# Antibody Fv variants against steroid Delta-isomerase

Target, steroid Delta-isomerase from Actinomycetes: MPSRDEICAVVDSYVKLLGSHQIDELMELFHQGAVQHEPVGVRTNRGFDEIRAFFAESEDTPFTVSLLTPVTVVGKFAAMQMRVEREGLEDFASTDLFEFDDNCKILSITAVPDIKALIP

Starting Fv (heavy chain H: and light chain L:, each numbered sequentially): VH: QVQLVQSGAEVKKPGASVKVSCKASGYFFFLFNIHWVRQAPGQGLEWIGYINIDENETYYNQKFKNRVTMTRDTSTSTAYMELSRLRSEDTAVYYCARAPQTRTDKYHRMDIWGQGTTLTVSS VL: DIQMTQSPSSLSASVGDRVTITCKASQSLSWDGKNYLNWYQQKPGKAPKLLIYAASTLQSGVPSRFSGSGSGTDFTLTISPVQAEDFATYYCQQGYDRGLTFGAGTKLELK

Structure prediction before any mutation:
Amino acid sequence: MPSRDEICAVVDSYVKLLGSHQIDELMELFHQGAVQHEPVGVRTNRGFDEIRAFFAESEDTPFTVSLLTPVTVVGKFAAMQMRVEREGLEDFASTDLFEFDDNCKILSITAVPDIKALIP
Amino acid sequence: QVQLVQSGAEVKKPGASVKVSCKASGYFFFLFNIHWVRQAPGQGLEWIGYINIDENETYYNQKFKNRVTMTRDTSTSTAYMELSRLRSEDTAVYYCARAPQTRTDKYHRMDIWGQGTTLTVSS
Amino acid sequence: DIQMTQSPSSLSASVGDRVTITCKASQSLSWDGKNYLNWYQQKPGKAPKLLIYAASTLQSGVPSRFSGSGSGTDFTLTISPVQAEDFATYYCQQGYDRGLTFGAGTKLELK
């Protein structure tokens, strides 16, 4: 059972690695059979190859990410909201829900990006 | 690199249909609209319509509304435009182009374009 | 539909000249302090390239010798100084209403 501190550390690493475009290190956070809903209801990526391909799709678009909320944790689940900044485009927010395994690897991400909402 | 790559040239007879593909890479596909614009030989640009990728909603130029269908496949980051009941006047280069859609950026500014697909409609 | 009238239909210029191209809309393209007018450059055999959006905002990566101005129904694209690579056709496009339209184009030719 991962601790709250371990889960928070992985979510913080996810944000850092995503914002620095370090795909190889980012993939190390995931369980091999992880499922990514990004965006939820639109696209589902299953396993390392599809999740890696998803992250690789944005390699040529510079963006930065930062937390808008603290990380909240219950059991093996965490949630947070992050700001996404892109050159020449309006910022947007994504609310992400994470599920973890007993070794604190990401089993799933469900992402709710909203490009039309006001950011606090 | 950010790019849109379209399917190859098509030759069709009047009354047929054509389906052109537009594959996006280098950016998150669902964050942008995809527009379709055509250009007949020696002529200007004509807007056909656009599809909102995340909502899967379409908006068509009334001139084409009864003959055009725009779709997308988010798993392959590909948009499609199908034009039916082709006429010789439909002979043109067909472009796809992306446009941002945000709370404040609703200008329909087409910032990245595909290379174009030549359609020839002849008897 | 909003009709977009470009003038002139063609013009000749030398490298180093200052060139202006106008675009008139059949109704105002202004709403809430924003102008829904974009400018594109197109070279033969190539896709259009976005130069300016919102009437006056320069697209990222576009040289500052391109500028846009105007509001309401009257808009201008200015190129100063003209460079060899600027000989092309230029289009305005309104993004104001539900049916987008382009101007007929202005061809800029080497004198």
């Amino acid at each position: 059972m991962p601790s709250r501190d371990e889960i928070c550390a992985v979510v913080d690493s996810y944000v850092k690695l995503l914002g620095s475009h370090q795909i190889d290190e980012l993939m190390e956070l995931f369980h091999q059979g992880a499922v990514q809903h990004e965006p939820v209801g639109v696209r589902t990526n299953r396993g390392f190859d599809e999740i890696r391909a998803f992250f690789a799709e944005s390699e040529d678009t510079p963006f930065t990410v930062s937390l808008l909320t603290p990380v909240t944790v219950v059991g093996k689940f965490a949630a947070m909201q992050m700001r996404v900044e892109r050159e020449g485009l309006e910022d947007f927010a994504s609310t992400d829900l994470f599920e973890f395994d007993d070794n604190c690897k990401i089993l799933s991400i469900t992402a709710v990006p909203d490009i039309k909402a006001l950011i606090p | 690199q950010v790019q849109l790559v379209q399917s190859g040239a098509e030759v069709k007879k009047p009354g047929a249909s054509v389906k052109v593909s537009c594959k996006a890479s280098g950016y998150f596909f669902f964050l942008f609209n995809i527009h379709w614009v055509r250009q007949a030989p020696g002529q200007g640009l004509e807007w056909i319509g656009y599809i909102n990728i995340d909502e899967n909603e379409t908006y068509y130029n009334q001139k084409f509304k009864n003959r055009v269908t725009m779709t997308r496949d988010t798993s392959t980051s590909t948009a499609y435009m199908e034009l039916s009941r082709l006429r010789s006047e439909d002979t043109a280069v067909y472009y796809c182009a992306r446009a941002p859609q945000t709370r404040t950026d609703k200008y329909h500014r087409m910032d990245i374009w595909g290379q174009g697909t030549t359609l020839t409609v002849s008897s | 539909d909003i009709q977009m009238t470009q003038s002139p239909s063609s013009l000749s210029a030398s490298v180093g000249d200052r060139v202006t191209i106008t675009c008139k809309a059949s109704q105002s393209l202004s709403w809430d302090g924003k102008n829904y007018l974009n400018w594109y450059q197109q070279k033969p055999g190539k896709a259009p390239k976005l130069l300016i959006y919102a009437a006056s905002t320069l697209q990222s990566g576009v040289p500052s010798r391109f500028s846009g101005s105007g509001s309401g129904t009257d808009f201008t694209l200015t190129i100063s100084p003209v460079q060899a690579e600027d000989f092309a056709t230029y289009y305005c496009q309104q993004g104001y209403d539900r049916g987008l339209t382009f101007g007929a184009g202005t061809k800029l030719e080497l004198k």

All structures and binding outcomes described here were predicted, and none was measured.

## Trial 1: H:p.Tyr27Asn

Replacing H:Tyr27 in CDR-H1 with asparagine decreased predicted affinity, so the starting design remained the incumbent. The backbone of H:Tyr27 had hydrogen-bonded to that of target Glu57, whereas the variant could not be placed reliably on the target. Asparagine offers the same backbone groups, which suggests that side-chain bulk or hydrophobicity also mattered here.

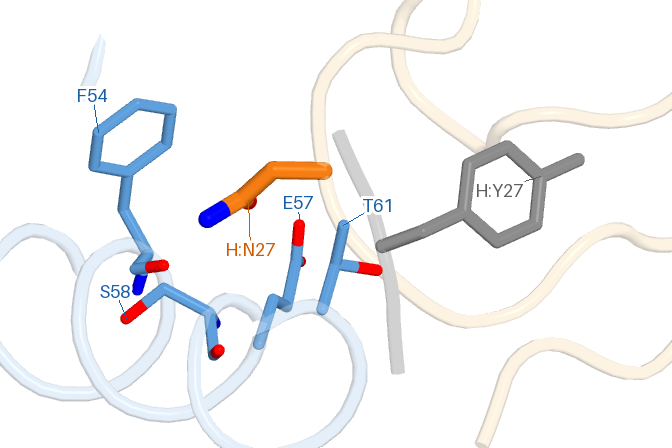
H:p.Tyr27Asn is shown with the old side chain in gray, the new one in orange, and target Phe54, Glu57, Ser58 and Thr61 in blue. These views use one predicted model apiece and draw its polar contacts as dashes; a bond that most other predictions lack is treated as absent in the text.

## Trial 2: H:p.Thr104Val

Predicted affinity was lower with valine in place of H:Thr104 in CDR-H3. The threonine had rested against target Glu90 and hydrogen-bonded to it through both backbone and side chain. No dependable binding mode emerged for the variant. Valine has nearly the same shape but no hydroxyl, so the missing bond to the carboxylate was a likely cause.

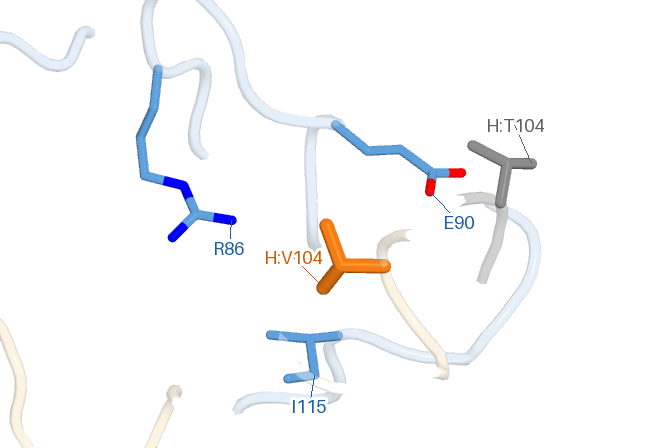
H:p.Thr104Val is overlaid on the earlier design's pose, with target Arg86, Glu90 and Ile115.

## Trial 3: H:p.Phe28Trp

Tryptophan in place of H:Phe28 in CDR-H1 increased predicted affinity, and this variant became the incumbent. Phenylalanine had nestled against target Phe54, Ser58 and Phe63. Tryptophan kept those partners, reached target Phe92 and added a hydrogen bond to target Ser58. The larger indole probably filled this aromatic pocket more fully, while supplying a donor that phenylalanine lacks.

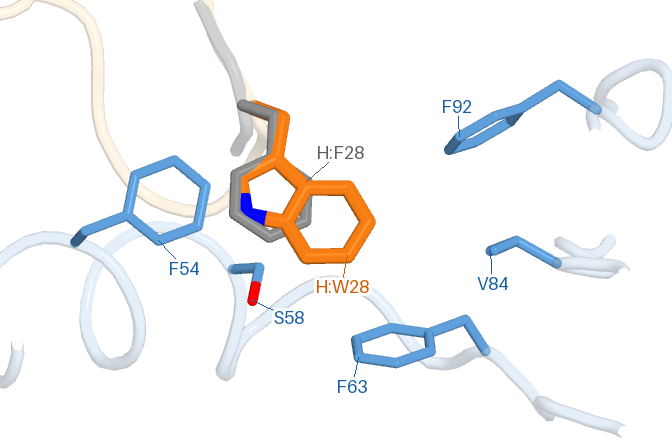
H:p.Phe28Trp is shown among target Phe54, Ser58, Phe63, Val84 and Phe92.

## Trial 4: H:p.Phe32Met

Changing H:Phe32 in CDR-H1 to methionine lowered predicted affinity. The ring had leaned on target Leu89, but methionine found no lasting partner. Nearby, H:Gly26 lost its hydrogen bonding to target Thr61, H:Gln1 shifted its bond to the backbone of target Asp60, and H:Tyr27 gained contact with target Phe54 and Ser58. A flexible side chain may have supported the loop less well than the ring.

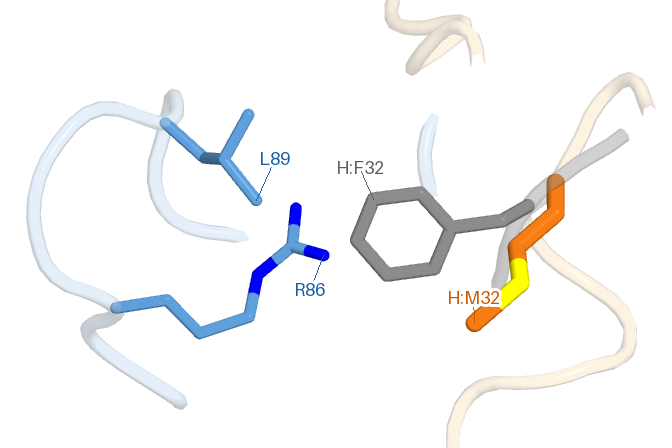
H:p.Phe32Met appears beside target Arg86 and Leu89.

## Trial 5: H:p.Trp28Lys

Predicted affinity decreased sharply when H:Trp28 became lysine. The indole had contacted target Phe54, Phe63 and Phe92 and hydrogen-bonded to target Ser58, but the lysine variant gave no trustworthy complex. Lysine presumably suited the pocket poorly because it has no flat aromatic face and carries a charge that is costly to bury.

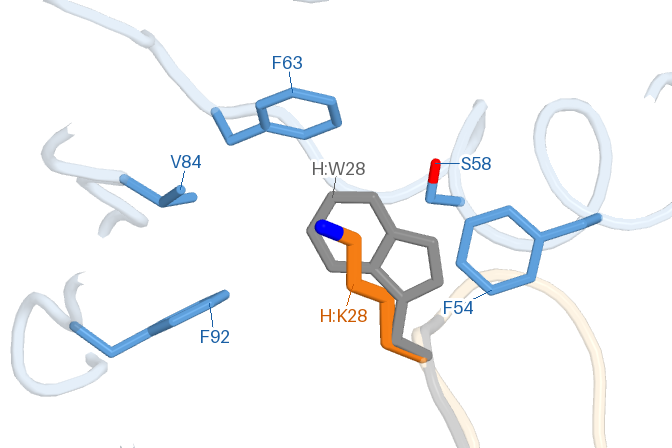
H:p.Trp28Lys is overlaid on the earlier design's pose, with target Phe54, Ser58, Phe63, Val84 and Phe92.

## Trial 6: H:p.Tyr27Ile

Isoleucine at H:Tyr27 left predicted affinity essentially unchanged, and the incumbent kept its tyrosine. The backbone bond to target Glu57 gave way to packing against target Phe54, Glu57 and Ser58. H:Trp28 gained a hydrogen bond to target Glu38 and contact with target Val84 and Arg86, while H:Gly26 lost its bonds to target Glu57 and Thr61. The gains and losses appear to have balanced.

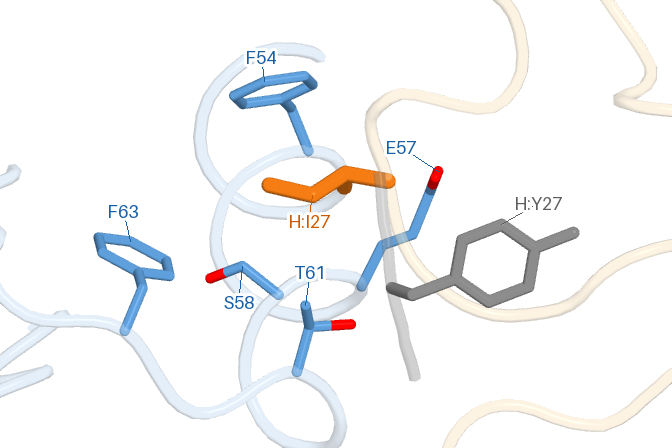
H:p.Tyr27Ile is drawn with target Phe54, Glu57, Ser58, Thr61 and Phe63.

## Trial 7: H:p.Phe32Ile

With isoleucine replacing H:Phe32, predicted affinity was much lower. Where the incumbent had set a ring against target Leu89, the variant had no convincing bound arrangement. Both methionine and isoleucine are hydrophobic, so the position seemed to need the shape of phenylalanine as well. Branching close to the backbone may have made isoleucine the poorer substitute.

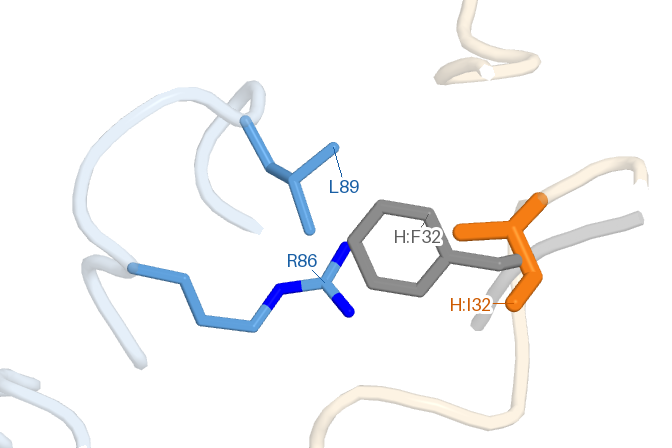
H:p.Phe32Ile is shown near target Arg86 and Leu89.

## Trial 8: H:p.Arg103Glu

Glutamate in place of H:Arg103 in CDR-H3 brought a large decrease in predicted affinity. Arginine had formed a salt bridge with target Glu90 and lain against target Lys116 and Leu118, while its backbone bonded to target Glu90 and Ile115. The variant's placement was uncertain. Reversing the charge probably turned attraction to target Glu90 into repulsion.

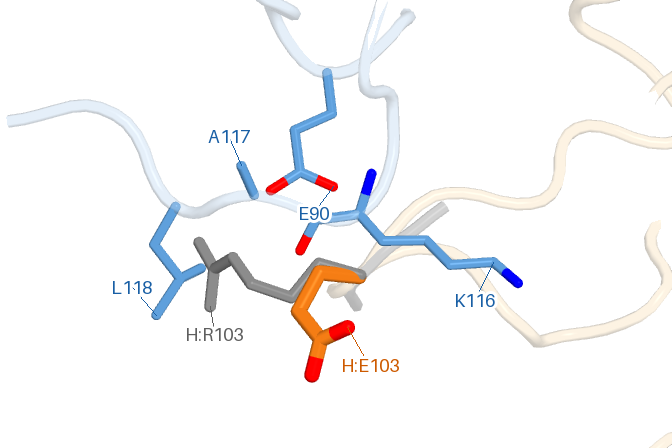
H:p.Arg103Glu appears with target Glu90, Lys116, Ala117 and Leu118.

## Trial 9: H:p.Trp28Thr

Predicted affinity was far lower with threonine at H:Trp28. The incumbent's fit against target Phe54, Ser58, Phe63 and Phe92 gave way to a complex too uncertain to interpret. Threonine can donate a hydrogen bond, but it was probably too short to fill the pocket. Together with the lysine result, this pointed to a need for a large aromatic group.

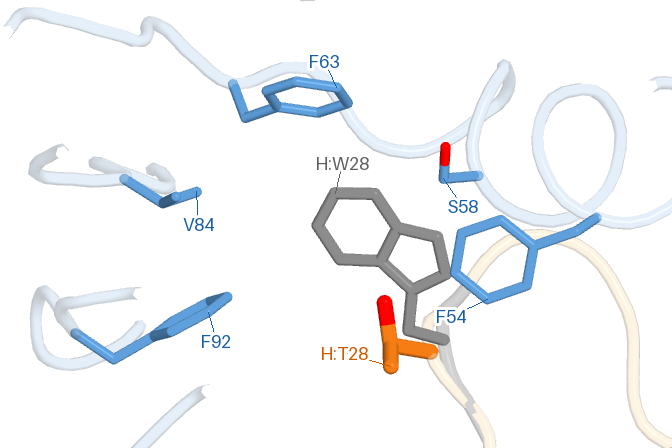
H:p.Trp28Thr is overlaid on the earlier design's pose, with target Phe54, Ser58, Phe63, Val84 and Phe92.

## Trial 10: H:p.Tyr107Gly

Replacing H:Tyr107 in CDR-H3 with glycine greatly increased predicted affinity, and the new incumbent carried it alongside H:Trp28. Neither tyrosine nor glycine made persistent contact with the target. Elsewhere, H:Asp105 gained a salt bridge to target Lys116, H:Trp28 exchanged contact with target Phe92 for target Glu57, and H:Gly26 lost its bonds to the backbones of target Glu57 and Thr61.

These shifts did not clearly explain so large a gain. Glycine may have relieved crowding or allowed a backbone turn that presented the loop better.

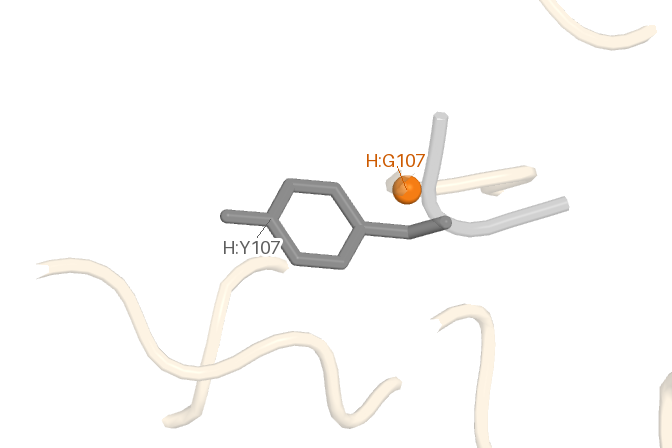
H:p.Tyr107Gly is shown with no target residue near enough to draw.

## Trial 11: H:p.Asp105Trp

Tryptophan at H:Asp105 in CDR-H3 decreased predicted affinity. The salt bridge to target Lys116 disappeared, and the indole made no stable contact in return. H:Arg103 also lost its backbone bond to target Glu90, although framework residue H:Thr74 gained one to target Arg43. A complementary charge seemed more useful here than bulk.

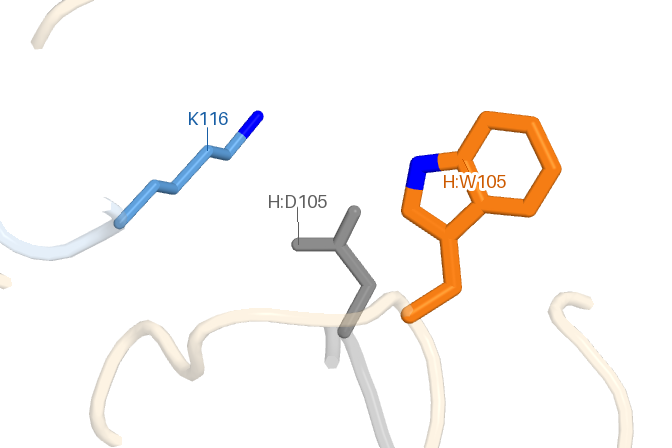
H:p.Asp105Trp is drawn beside target Lys116.

## Trial 12: H:p.Pro100Tyr

Predicted affinity was lower after H:Pro100 in CDR-H3 became tyrosine. Proline had touched target Leu89, and tyrosine reached both that residue and target Glu90, so the contacts alone did not account for the decrease. Proline restricts the backbone, and that restraint may have been worth more than the added surface.

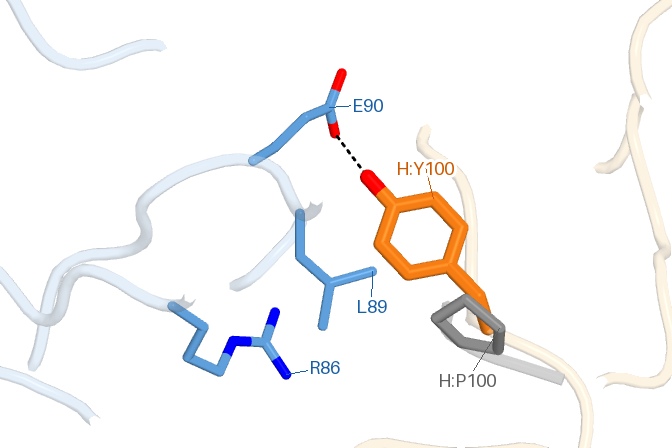
H:p.Pro100Tyr appears with target Arg86, Leu89 and Glu90.

## Trial 13: H:p.Tyr27Val

Valine at H:Tyr27 lowered predicted affinity. Like isoleucine, it traded the backbone bond to target Glu57 for packing against target Phe54, Glu57 and Ser58, and H:Trp28 reached target Glu38, Val84 and Arg86. H:Gly26 again lost its bond to target Thr61. This time H:Trp28 also lost its packing and hydrogen bond with target Phe54. That loss might explain why valine fared worse, although the two replacements were made on different incumbents.

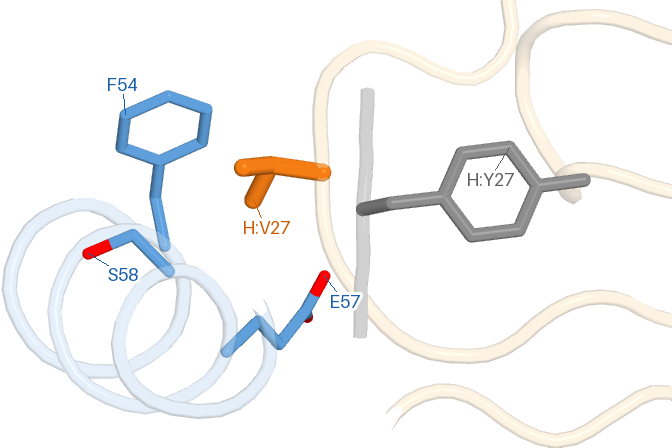
H:p.Tyr27Val is shown with the old binder overlaid on the new pose, beside target Phe54, Glu57 and Ser58.

## Trial 14: H:p.Thr102Val

Exchanging H:Thr102 in CDR-H3 for valine decreased predicted affinity steeply. Threonine had only grazed target Glu90, Ile115 and Lys116, and valine instead brushed target Asp60. H:Trp28 regained target Phe92, but H:Leu31 lost contact with target Ile115, H:Thr74 its hydrogen bond to target Val42, and H:Arg103 its backbone bond to target Glu90. Such scattered changes suggested that the hydroxyl had helped position the loop and, through it, the whole Fv.

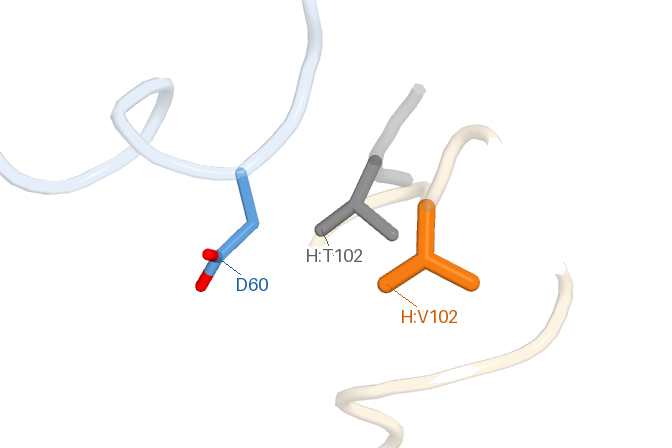
H:p.Thr102Val is shown with the old binder overlaid on the new pose, beside target Asp60.

## Trial 15: H:p.Asp54Leu

Predicted affinity was higher with leucine replacing H:Asp54 in CDR-H2, and the variant became the incumbent. Aspartate had made only glancing contact with target Val42, whereas leucine settled against target Pro39. A nonpolar side chain probably suited this hydrophobic patch better than a carboxylate, enough to outweigh the loss of contact between H:Leu31 and target Ile115.

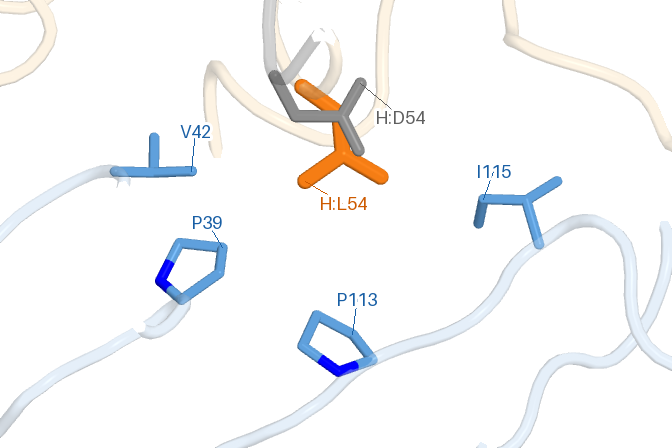
H:p.Asp54Leu is drawn with target Pro39, Val42, Pro113 and Ile115.

## Trial 16: H:p.Gly26Ser

Predicted affinity stayed about level with serine at H:Gly26 in CDR-H1, and the incumbent was retained. The glycine backbone had bonded to target Thr61, while serine merely skimmed target Glu57 and Asp60. H:Gln1 also lost its backbone bond to target Asp60. These bonds apparently contributed little in this design.

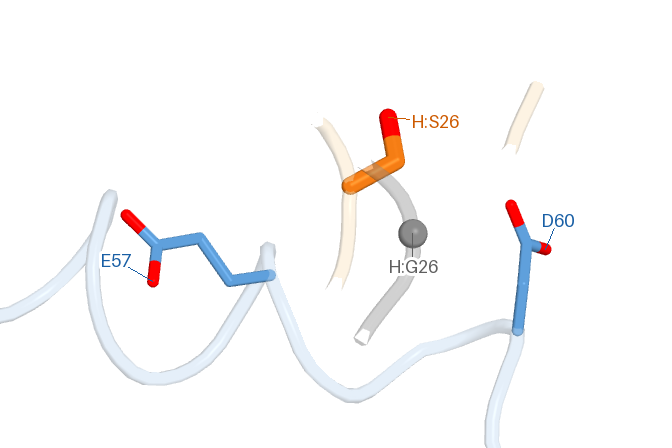
H:p.Gly26Ser appears near target Glu57 and Asp60.

## H:p.Phe28Trp/p.Asp54Leu/p.Tyr107Gly

The best design combined the replacements from trials 3, 10 and 15, and its predicted affinity was far higher than that of the starting Fv. Its interface was modelled with confidence and was formed by the heavy chain.

Final Fv: VH: QVQLVQSGAEVKKPGASVKVSCKASGYWFFLFNIHWVRQAPGQGLEWIGYINILENETYYNQKFKNRVTMTRDTSTSTAYMELSRLRSEDTAVYYCARAPQTRTDKGHRMDIWGQGTTLTVSS VL: DIQMTQSPSSLSASVGDRVTITCKASQSLSWDGKNYLNWYQQKPGKAPKLLIYAASTLQSGVPSRFSGSGSGTDFTLTISPVQAEDFATYYCQQGYDRGLTFGAGTKLELK

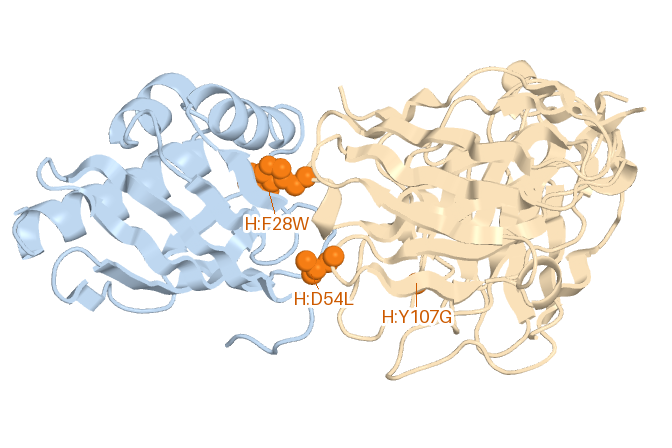
The whole final complex is shown with the target in pale blue, the binder in pale orange, and the side chains changed from the start as orange spheres.

The predictions favored a large aromatic anchor, best supplied by H:Trp28, against target Phe54, Ser58 and Phe63. Nonpolar contacts extended the interface, with H:Phe30 and H:Leu54 at target Pro39, H:Leu31 at target Phe92, and H:Pro100 at target Leu89. In CDR-H3 they favored complementary charges, pairing H:Arg103 with target Glu90 and H:Asp105 with target Lys116.

They also favored several residues with little direct contact in the final model: the small, flexible H:Gly107, the hydroxyl-bearing H:Thr102 and H:Thr104, and the aromatic H:Phe32, although the last two were tested only in earlier incumbents.

By these predictions, a design should above all avoid lysine or threonine at the aromatic anchor, a negative charge at H:103, isoleucine at H:32 and loss of the hydroxyl at H:102. Smaller side chains such as asparagine or valine at H:27, and bulky rings at H:100 or H:105, were also disfavored.